The target is a carboxypeptidase regulatory-like domain-containing protein from Clostridium.

Target sequence: MKSCNRVLVKGKVCYRNGNPVKDAIVLLEAFLPHTDYRKFCGYTLTNCNGEFCCLIYNKRYYYRLKVFNNECSDPGNVNCSIHLE

Starting nanobody, numbered sequentially along the chain: QVQLVESGGGLVQAGDSLRLSCAASGRTSSIYFMGWFRQAPGKERERVASILLSDGRTDYADSVKGRFTISRDNAKRTLYLQMNTLKPEDTAVYYCAAITDDSRLYWGQGTQVTVSS

Backbone model:
């Protein structure tokens, strides 16, 4: 019955001024809090409007999106935001 | 700190094969993700194939599954894309990308692949 549940995750990556971030690579990582469990689940690319989508199959995990664009990737300084739909 | 150079593109006919290479240089030991992307005229850049270097897991876009194969030569940090049964729809500039463990993203300059009917 619940073996084929898929969730489409849609979002947008923007700079602080609201402009879209094009051609950023978004990696999807599954994790469980309070453990060391980490698993790469897939990746996608933002379009000219900063939009991306990806699918998740297992609702038992927490998910983290990691955005890679050299103007966004600055530990301690967040120059970009992710907006989920 | 990482430079990527693609090669192997060209003009071929539908049904032909091509092998693309992406040579990585510089601080290549920090690379943990590499992938091939492509952009056709008037279209958005799209993913084609990727490899996670930690465990060798590969991933392919549905449009290329069974026709394209990603592989790598760890000794030289060279990434390959074997493209079989090429279709006119595969016409694009093909880009190599790499992500390093310090969260930096590197792109190559691209190599043109043109598939005629």
């Amino acid at each position: 019955m619940k073996s084929c549940n898929r969730v489409l995750v849609k979002g947008k990556v923007c700079y602080r001024n609201g402009n879209p971030v094009k051609d950023a690579i978004v990696l999807l990582e599954a994790f469980l809090p309070h453990t060391d469990y980490r698993k790469f689940c897939g990746y996608t690319l933002t379009n000219c409007n900063g939009e991306f989508c990806c699918l998740i199959y297992n609702k038992r995990y927490y998910y983290r999106l990691k955005v890679f664009n050299n103007e966004c990737s600055d530990p301690g300084n967040v120059n970009c935001s992710i907006h989920l739909e | 700190q990482v430079q990527l150079v693609e090669s192997g593109g060209g003009l071929v006919q539908a049904g032909d094969s091509l092998r693309l290479s992406c040579a990585a240089s510089g601080r290549t030991s920090s690379i943990y993700f590499m992938g091939w992307f492509r952009q056709a005229p008037g279209k958005e850049r799209e993913r084609v194939a990727s490899i996670l270097l930690s465990d060798g897991r590969t991933d392919y876009a549905d449009s290329v599954k069974g026709r394209f194969t990603i592989s790598r030569d760890n000794a030289k940090r060279t990434l390959y894309l074997q493209m079989n049964t090429l279709k006119p729809e595969d016409t694009a500039v093909y880009y190599c990308a790499a992500i390093t463990d310090d969260s930096r993203l590197y792109w190559g300059q691209g190599t043109q692949v043109t598939v005629s009917s």

All structures and all effects on binding described here are computational predictions, not measurements.

The first design carries S50A in CDR2 and is predicted to bind better. Both serine and alanine rest against target Tyr43, but with alanine the binder also gains backbone hydrogen bonds to that tyrosine from framework Trp36 and Val48. Removing the hydroxyl may let the ring settle more snugly. This becomes the working design.

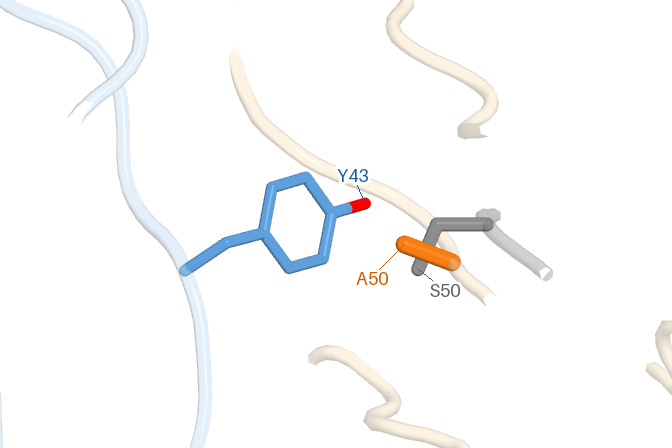
S50A beside target Tyr43, with the old side chain in gray, the new one in orange and the target in blue. The close-ups each come from a single predicted structure, whose polar contacts are dashed; the text goes by what most predictions agree on, which may be fewer bonds.

With F33T in CDR1, the modelled interaction gets much weaker. Binder Phe33 spans target Ile25, Leu27, Phe40 and Tyr43, and with threonine no reliable binding arrangement emerges. A small, polar side chain probably cannot cover this broad hydrophobic patch.

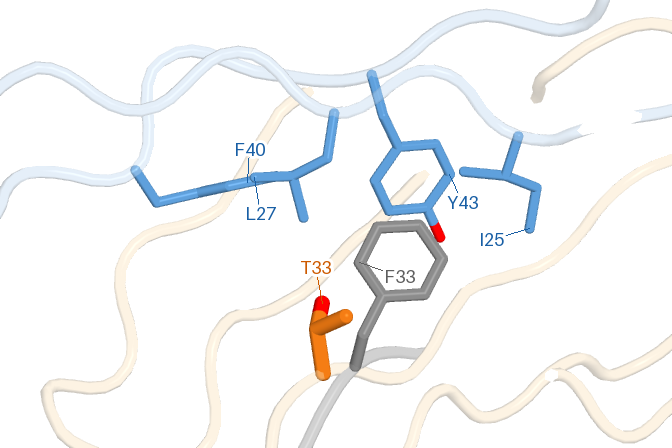
F33T with target Ile25, Leu27, Phe40 and Tyr43.

The CDR3 mutation I99T gives a design predicted to bind worse. Isoleucine touches target Ile25 and Phe68, whereas threonine keeps only Phe68, and several hydrogen bonds from the framework to target Tyr43 disappear. Threonine is similarly branched but shorter and more polar, which likely suits this nonpolar surface less well.

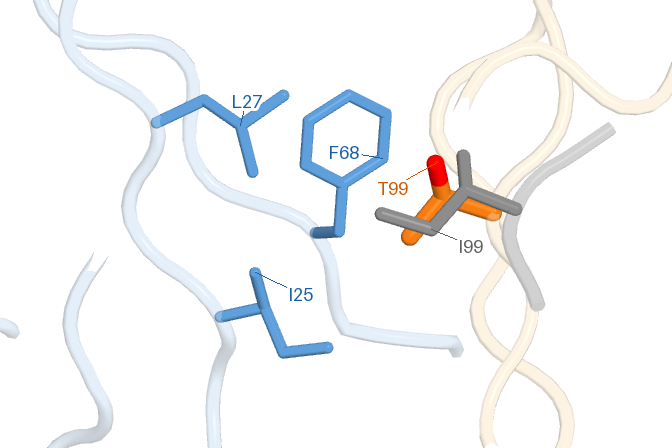
I99T with target Ile25, Leu27 and Phe68.

Combining F33D, S103R, R104G and L105H greatly weakens the modelled interaction, and the binder cannot be placed with confidence. The mutations replace the Phe33 ring with a charge and alter a CDR3 stretch that contacts target Ile25, Phe68, Asn70, Ser73 and Asp74. Losing the ring could be enough, given F33T, but the four effects cannot be separated.

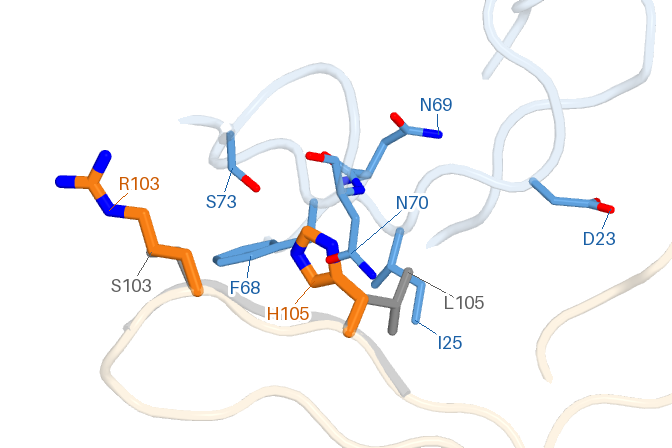
L105H and S103R, overlaid on the earlier pose, near target Ile25, Phe68, Asn70 and Ser73.

Y32K in CDR1 leaves predicted binding about the same. Lysine lies against target Phe68 as tyrosine does, so this contact does not seem to need a ring. The working design keeps Tyr32.

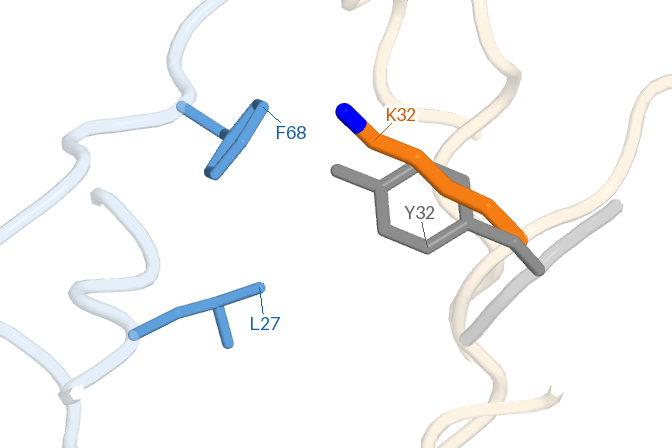
Y32K with target Leu27 and Phe68.

A design with Y32S, L52D, R57I and T100V is also predicted to bind about as well as the working design, and is not carried forward. Binder Asp52 stays against target Phe40 and forms a salt bridge with target Arg38, but sits near the like charge of target Glu29. Ile57 removes a positive charge beside target Lys39, Ser32 loses target Phe68, and position 100 makes no consistent contact either way. Gains and losses may cancel.

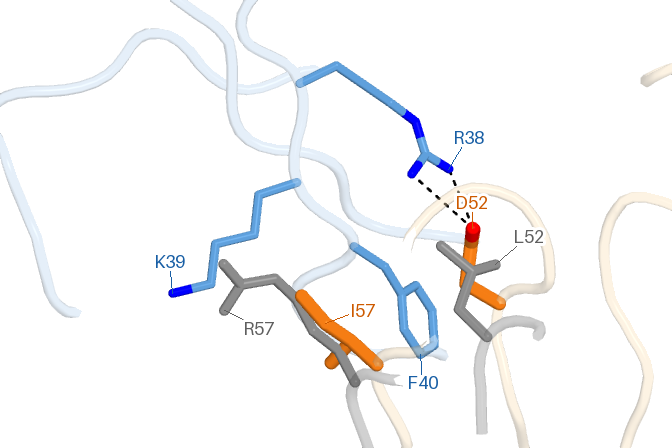
R57I and L52D with target Arg38, Lys39 and Phe40.

The modelled interaction becomes far weaker with A50E. Glutamate hydrogen-bonds to target Tyr43, but the binder shifts, and its Phe33 loses target Leu27 while its Trp36 loses the backbone bond to Tyr43. The space beside this tyrosine appears too tight for a long, charged side chain.

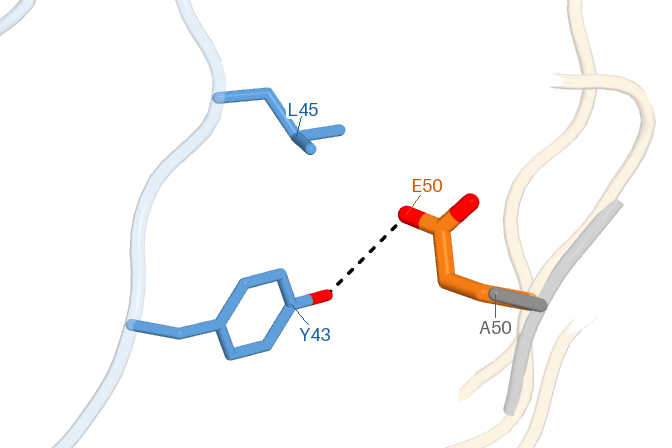
A50E with target Tyr43 and Leu45, the old binder overlaid on the new pose.

Together, L52A, D59N, S103N and L105Q are predicted to make binding much worse, and no dependable pose is found. In the working design, positions 52 and 59 cover target Phe40, Gly42 and Tyr43, while 103 and 105 meet target Ile25, Phe68, Asn70 and Ser73. Disturbing both areas at once may be too much, though no single mutation can be blamed.

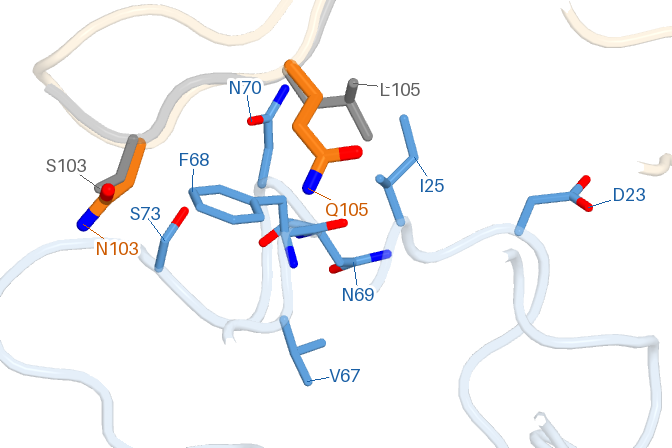
L105Q and S103N, overlaid on the earlier pose, near target Ile25, Phe68, Asn70 and Ser73.

Y32E makes no appreciable difference to the modelled interaction. Glutamate gives up the tyrosine's contact with target Phe68, suggesting that this contact contributes little.

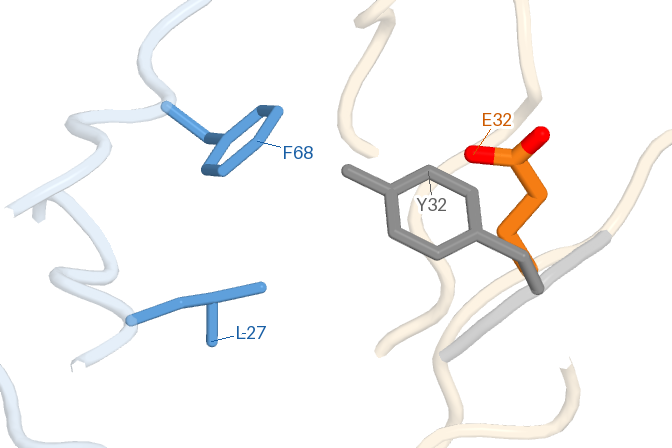
Y32E with target Leu27 and Phe68.

With Y32F, predicted binding is again essentially unchanged. Phenylalanine reaches target Leu27 as well as Phe68, but the added contact brings no evident benefit. Position 32 thus accepts either charge or a ring, and Tyr32 stays.

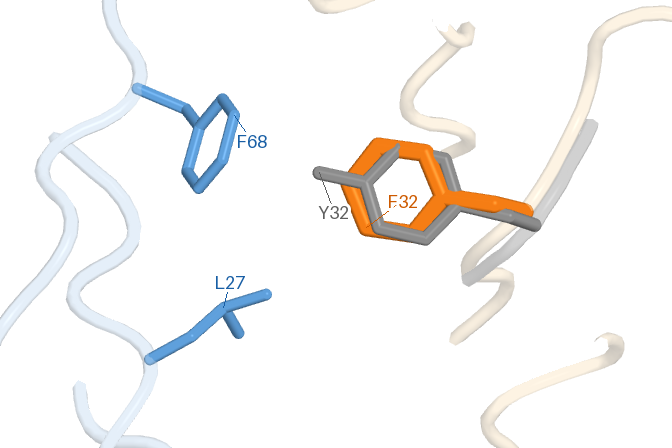
Y32F with target Leu27 and Phe68.

The design combining Y32D, A50S, L53W and R57I is predicted to bind far worse. Asp32 and Ile57 lose the target contacts of the residues they replace, and position 53 has no regular contact before or after. Restoring Ser50 coincides with loss of the Trp36 and Val48 backbone bonds to target Tyr43. That reversal of S50A plausibly contributes, but may not explain the whole drop.

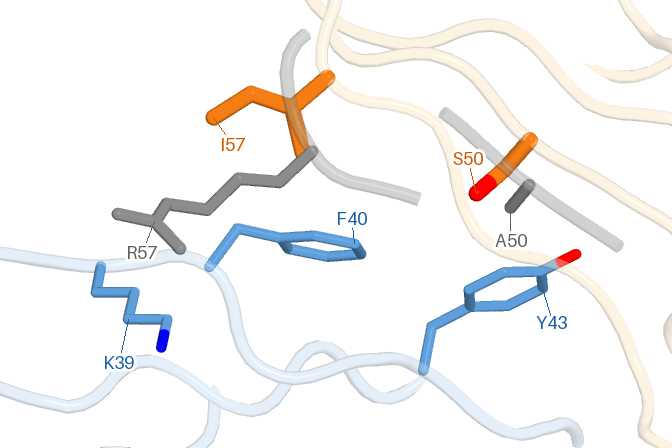
R57I and A50S with target Lys39, Phe40 and Tyr43.

L52F, R57K, D59Y and R104H together make the modelled interaction much weaker. The binder adopts a different pose, with its Phe52 and Tyr59 leaving target Phe40 to lie against target Tyr43 and Leu45. His104 lacks the arginine's salt bridge to target Asp74, and Lys57 only grazes Tyr43. The two new rings may be too bulky for the original arrangement, although neither is tested alone.

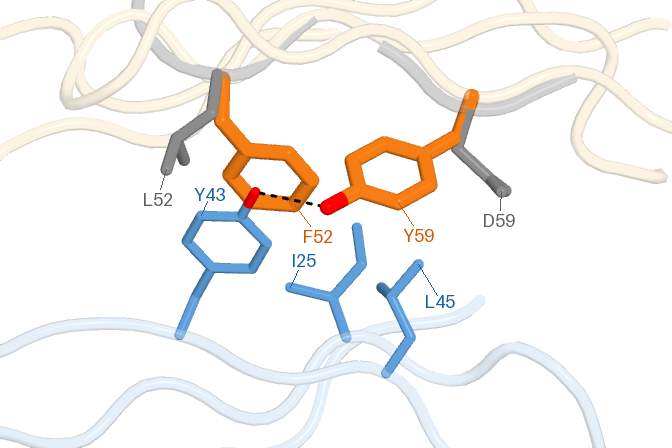
D59Y and L52F with target Ile25, Tyr43 and Leu45, the old binder overlaid on the new pose.

L52G is predicted to bind about as well as the working design. Glycine loses target Phe40 and the binder shifts, bringing its Tyr32 to target Arg38 and Phe40 while its Phe33 leaves target Leu27. The new contacts may offset the lost ones, so the leucine appears dispensable, though it may help set the pose. The mutation is not kept.

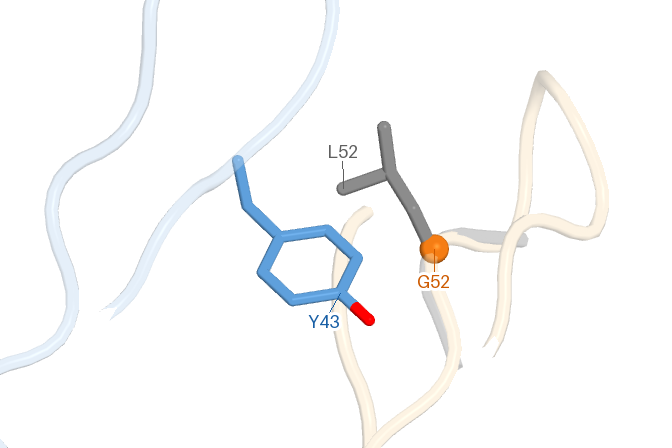
L52G with target Tyr43, the old binder overlaid on the new pose.

With A50P, R57W, I99L and R104K, predicted binding is far worse. Trp57 covers target Phe40, Gly42 and Tyr43, and Leu99 adds target Leu27, but Lys104 lacks the salt bridge to target Asp74. Pro50 still touches Tyr43, yet the hydrogen bonds to that residue from binder Trp36, Arg47 and Val48 are lost. Proline may distort its strand, a possibility that the accompanying mutations leave unresolved.

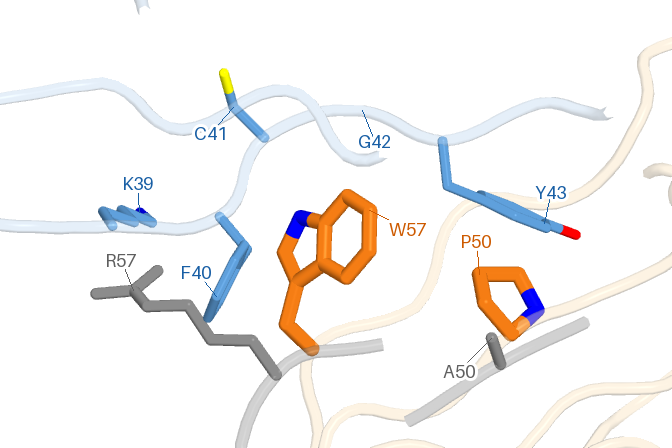
R57W and A50P with target Lys39, Phe40, Gly42 and Tyr43.

With L52I, R57V, D101E and L105A, the modelled interaction gets stronger. Ile52 and Val57 both keep contact with target Phe40, and valine removes the positive charge near target Lys39. Ala105 gives up target Ile25 but retains the backbone hydrogen bond to target Asn70, while position 101 remains without a consistent contact. Binder Asp59 gains a hydrogen bond to the backbone of target Tyr43.

Relief of charge repulsion may help, but earlier designs that remove Arg57 do not improve, and no mutation here is isolated. All four are carried into the new working design.

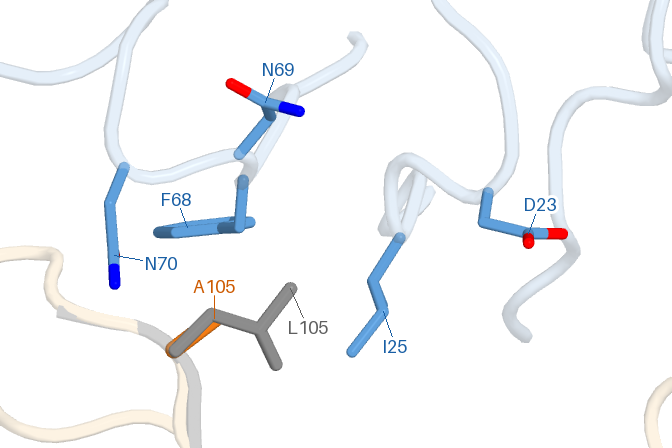
L105A with target Asp23, Ile25, Phe68, Asn69 and Asn70.

Adding F33P, V57L, D59F and S103P gives a design predicted to bind worse, in a different pose. Pro33 touches only target Leu27 and Phe68, and Leu57 leaves target Phe40. Phe59 moves onto target Ile25, Tyr43 and Leu45 without the aspartate's hydrogen bond, while Pro103 loses the backbone bond to target Ser73. As in the design containing D59Y, a ring at position 59 accompanies a rearranged complex, though it need not be the cause.

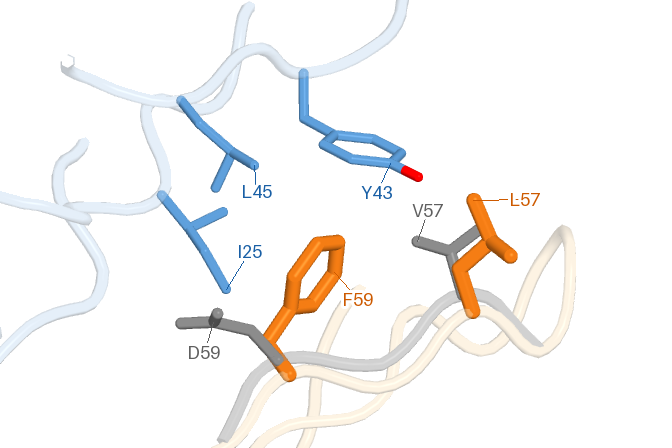
D59F and V57L with target Ile25, Tyr43 and Leu45, the old binder overlaid on the new pose.

The modelled interaction weakens sharply with V57Y, T58W, I99Y and A105L. Tyr57 keeps target Phe40, Trp58 makes no lasting contact, and Leu105 reaches target Ile25 and Phe68. However, binder Tyr99 and Phe33 both lose Ile25, and the Trp36 and Val48 backbone bonds to target Tyr43 disappear. The four larger side chains may collectively keep the binder from seating closely.

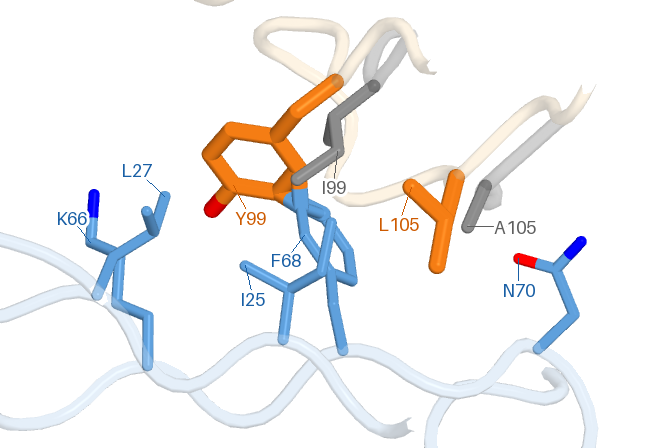
I99Y and A105L with target Ile25, Leu27, Phe68 and Asn70.

L53W in CDR2 leaves the modelled interaction about as strong as before. Neither leucine nor tryptophan engages the target consistently, so the extra bulk probably has nothing to act on. Leu53 is retained.

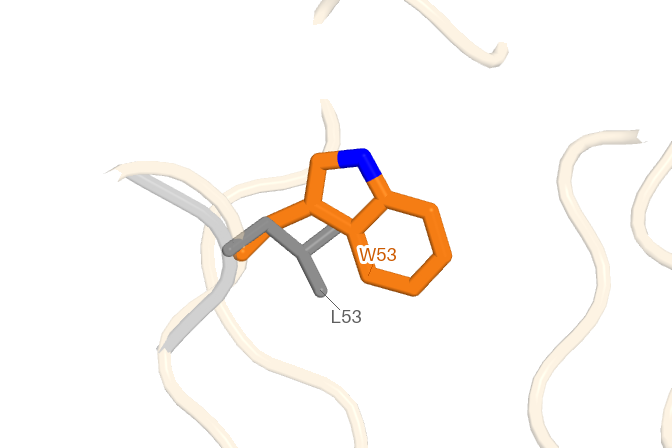
L53W, with no target residue close enough to be drawn.

The best design overall carries S50A, L52I, R57V, D101E and L105A. It is predicted to bind better than the starting nanobody, and its interface is modelled with confidence.

Final sequence: QVQLVESGGGLVQAGDSLRLSCAASGRTSSIYFMGWFRQAPGKERERVAAIILSDGVTDYADSVKGRFTISRDNAKRTLYLQMNTLKPEDTAVYYCAAITEDSRAYWGQGTQVTVSS

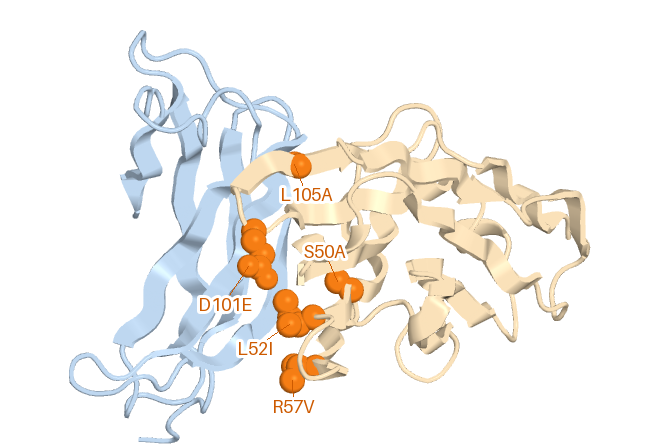
The whole final complex, with the target in pale blue, the binder in pale orange and side chains that differ from the start as orange spheres.

For this target, the predictions favor close hydrophobic coverage of the strand surface formed by Ile25, Leu27, Phe40, Tyr43, Leu45 and Phe68. Single mutations give the clearest guidance: the binder does best with an aromatic ring at 33, a nonpolar isoleucine at 99 and a small alanine at 50, beside target Tyr43. Framework Phe37 and Trp107 cover target Ile25 and Leu45, and binder residues 36 and 47 to 49 hydrogen-bond to Tyr43, although none of these framework positions is varied.

On evidence mostly from combined mutations, the predictions also favor modest aliphatic side chains at binder positions 52 and 57 against target Phe40, and an aspartate at 59 that bonds to the Tyr43 backbone. CDR3 holds target Ser73 and Asn70 through backbone hydrogen bonds from positions 103 and 105, and alanine suffices at 105. Positions 32 and 53 tolerate substitution without predicted gain.

The changes to avoid are small polar residues at 33 or 99, a long charged residue at 50 and, less certainly, several bulky additions across CDR2 and CDR3 at once. A new hydrogen bond or hydrophobic contact is not expected to help if it unseats the binder from target Tyr43 and the nonpolar surface around it.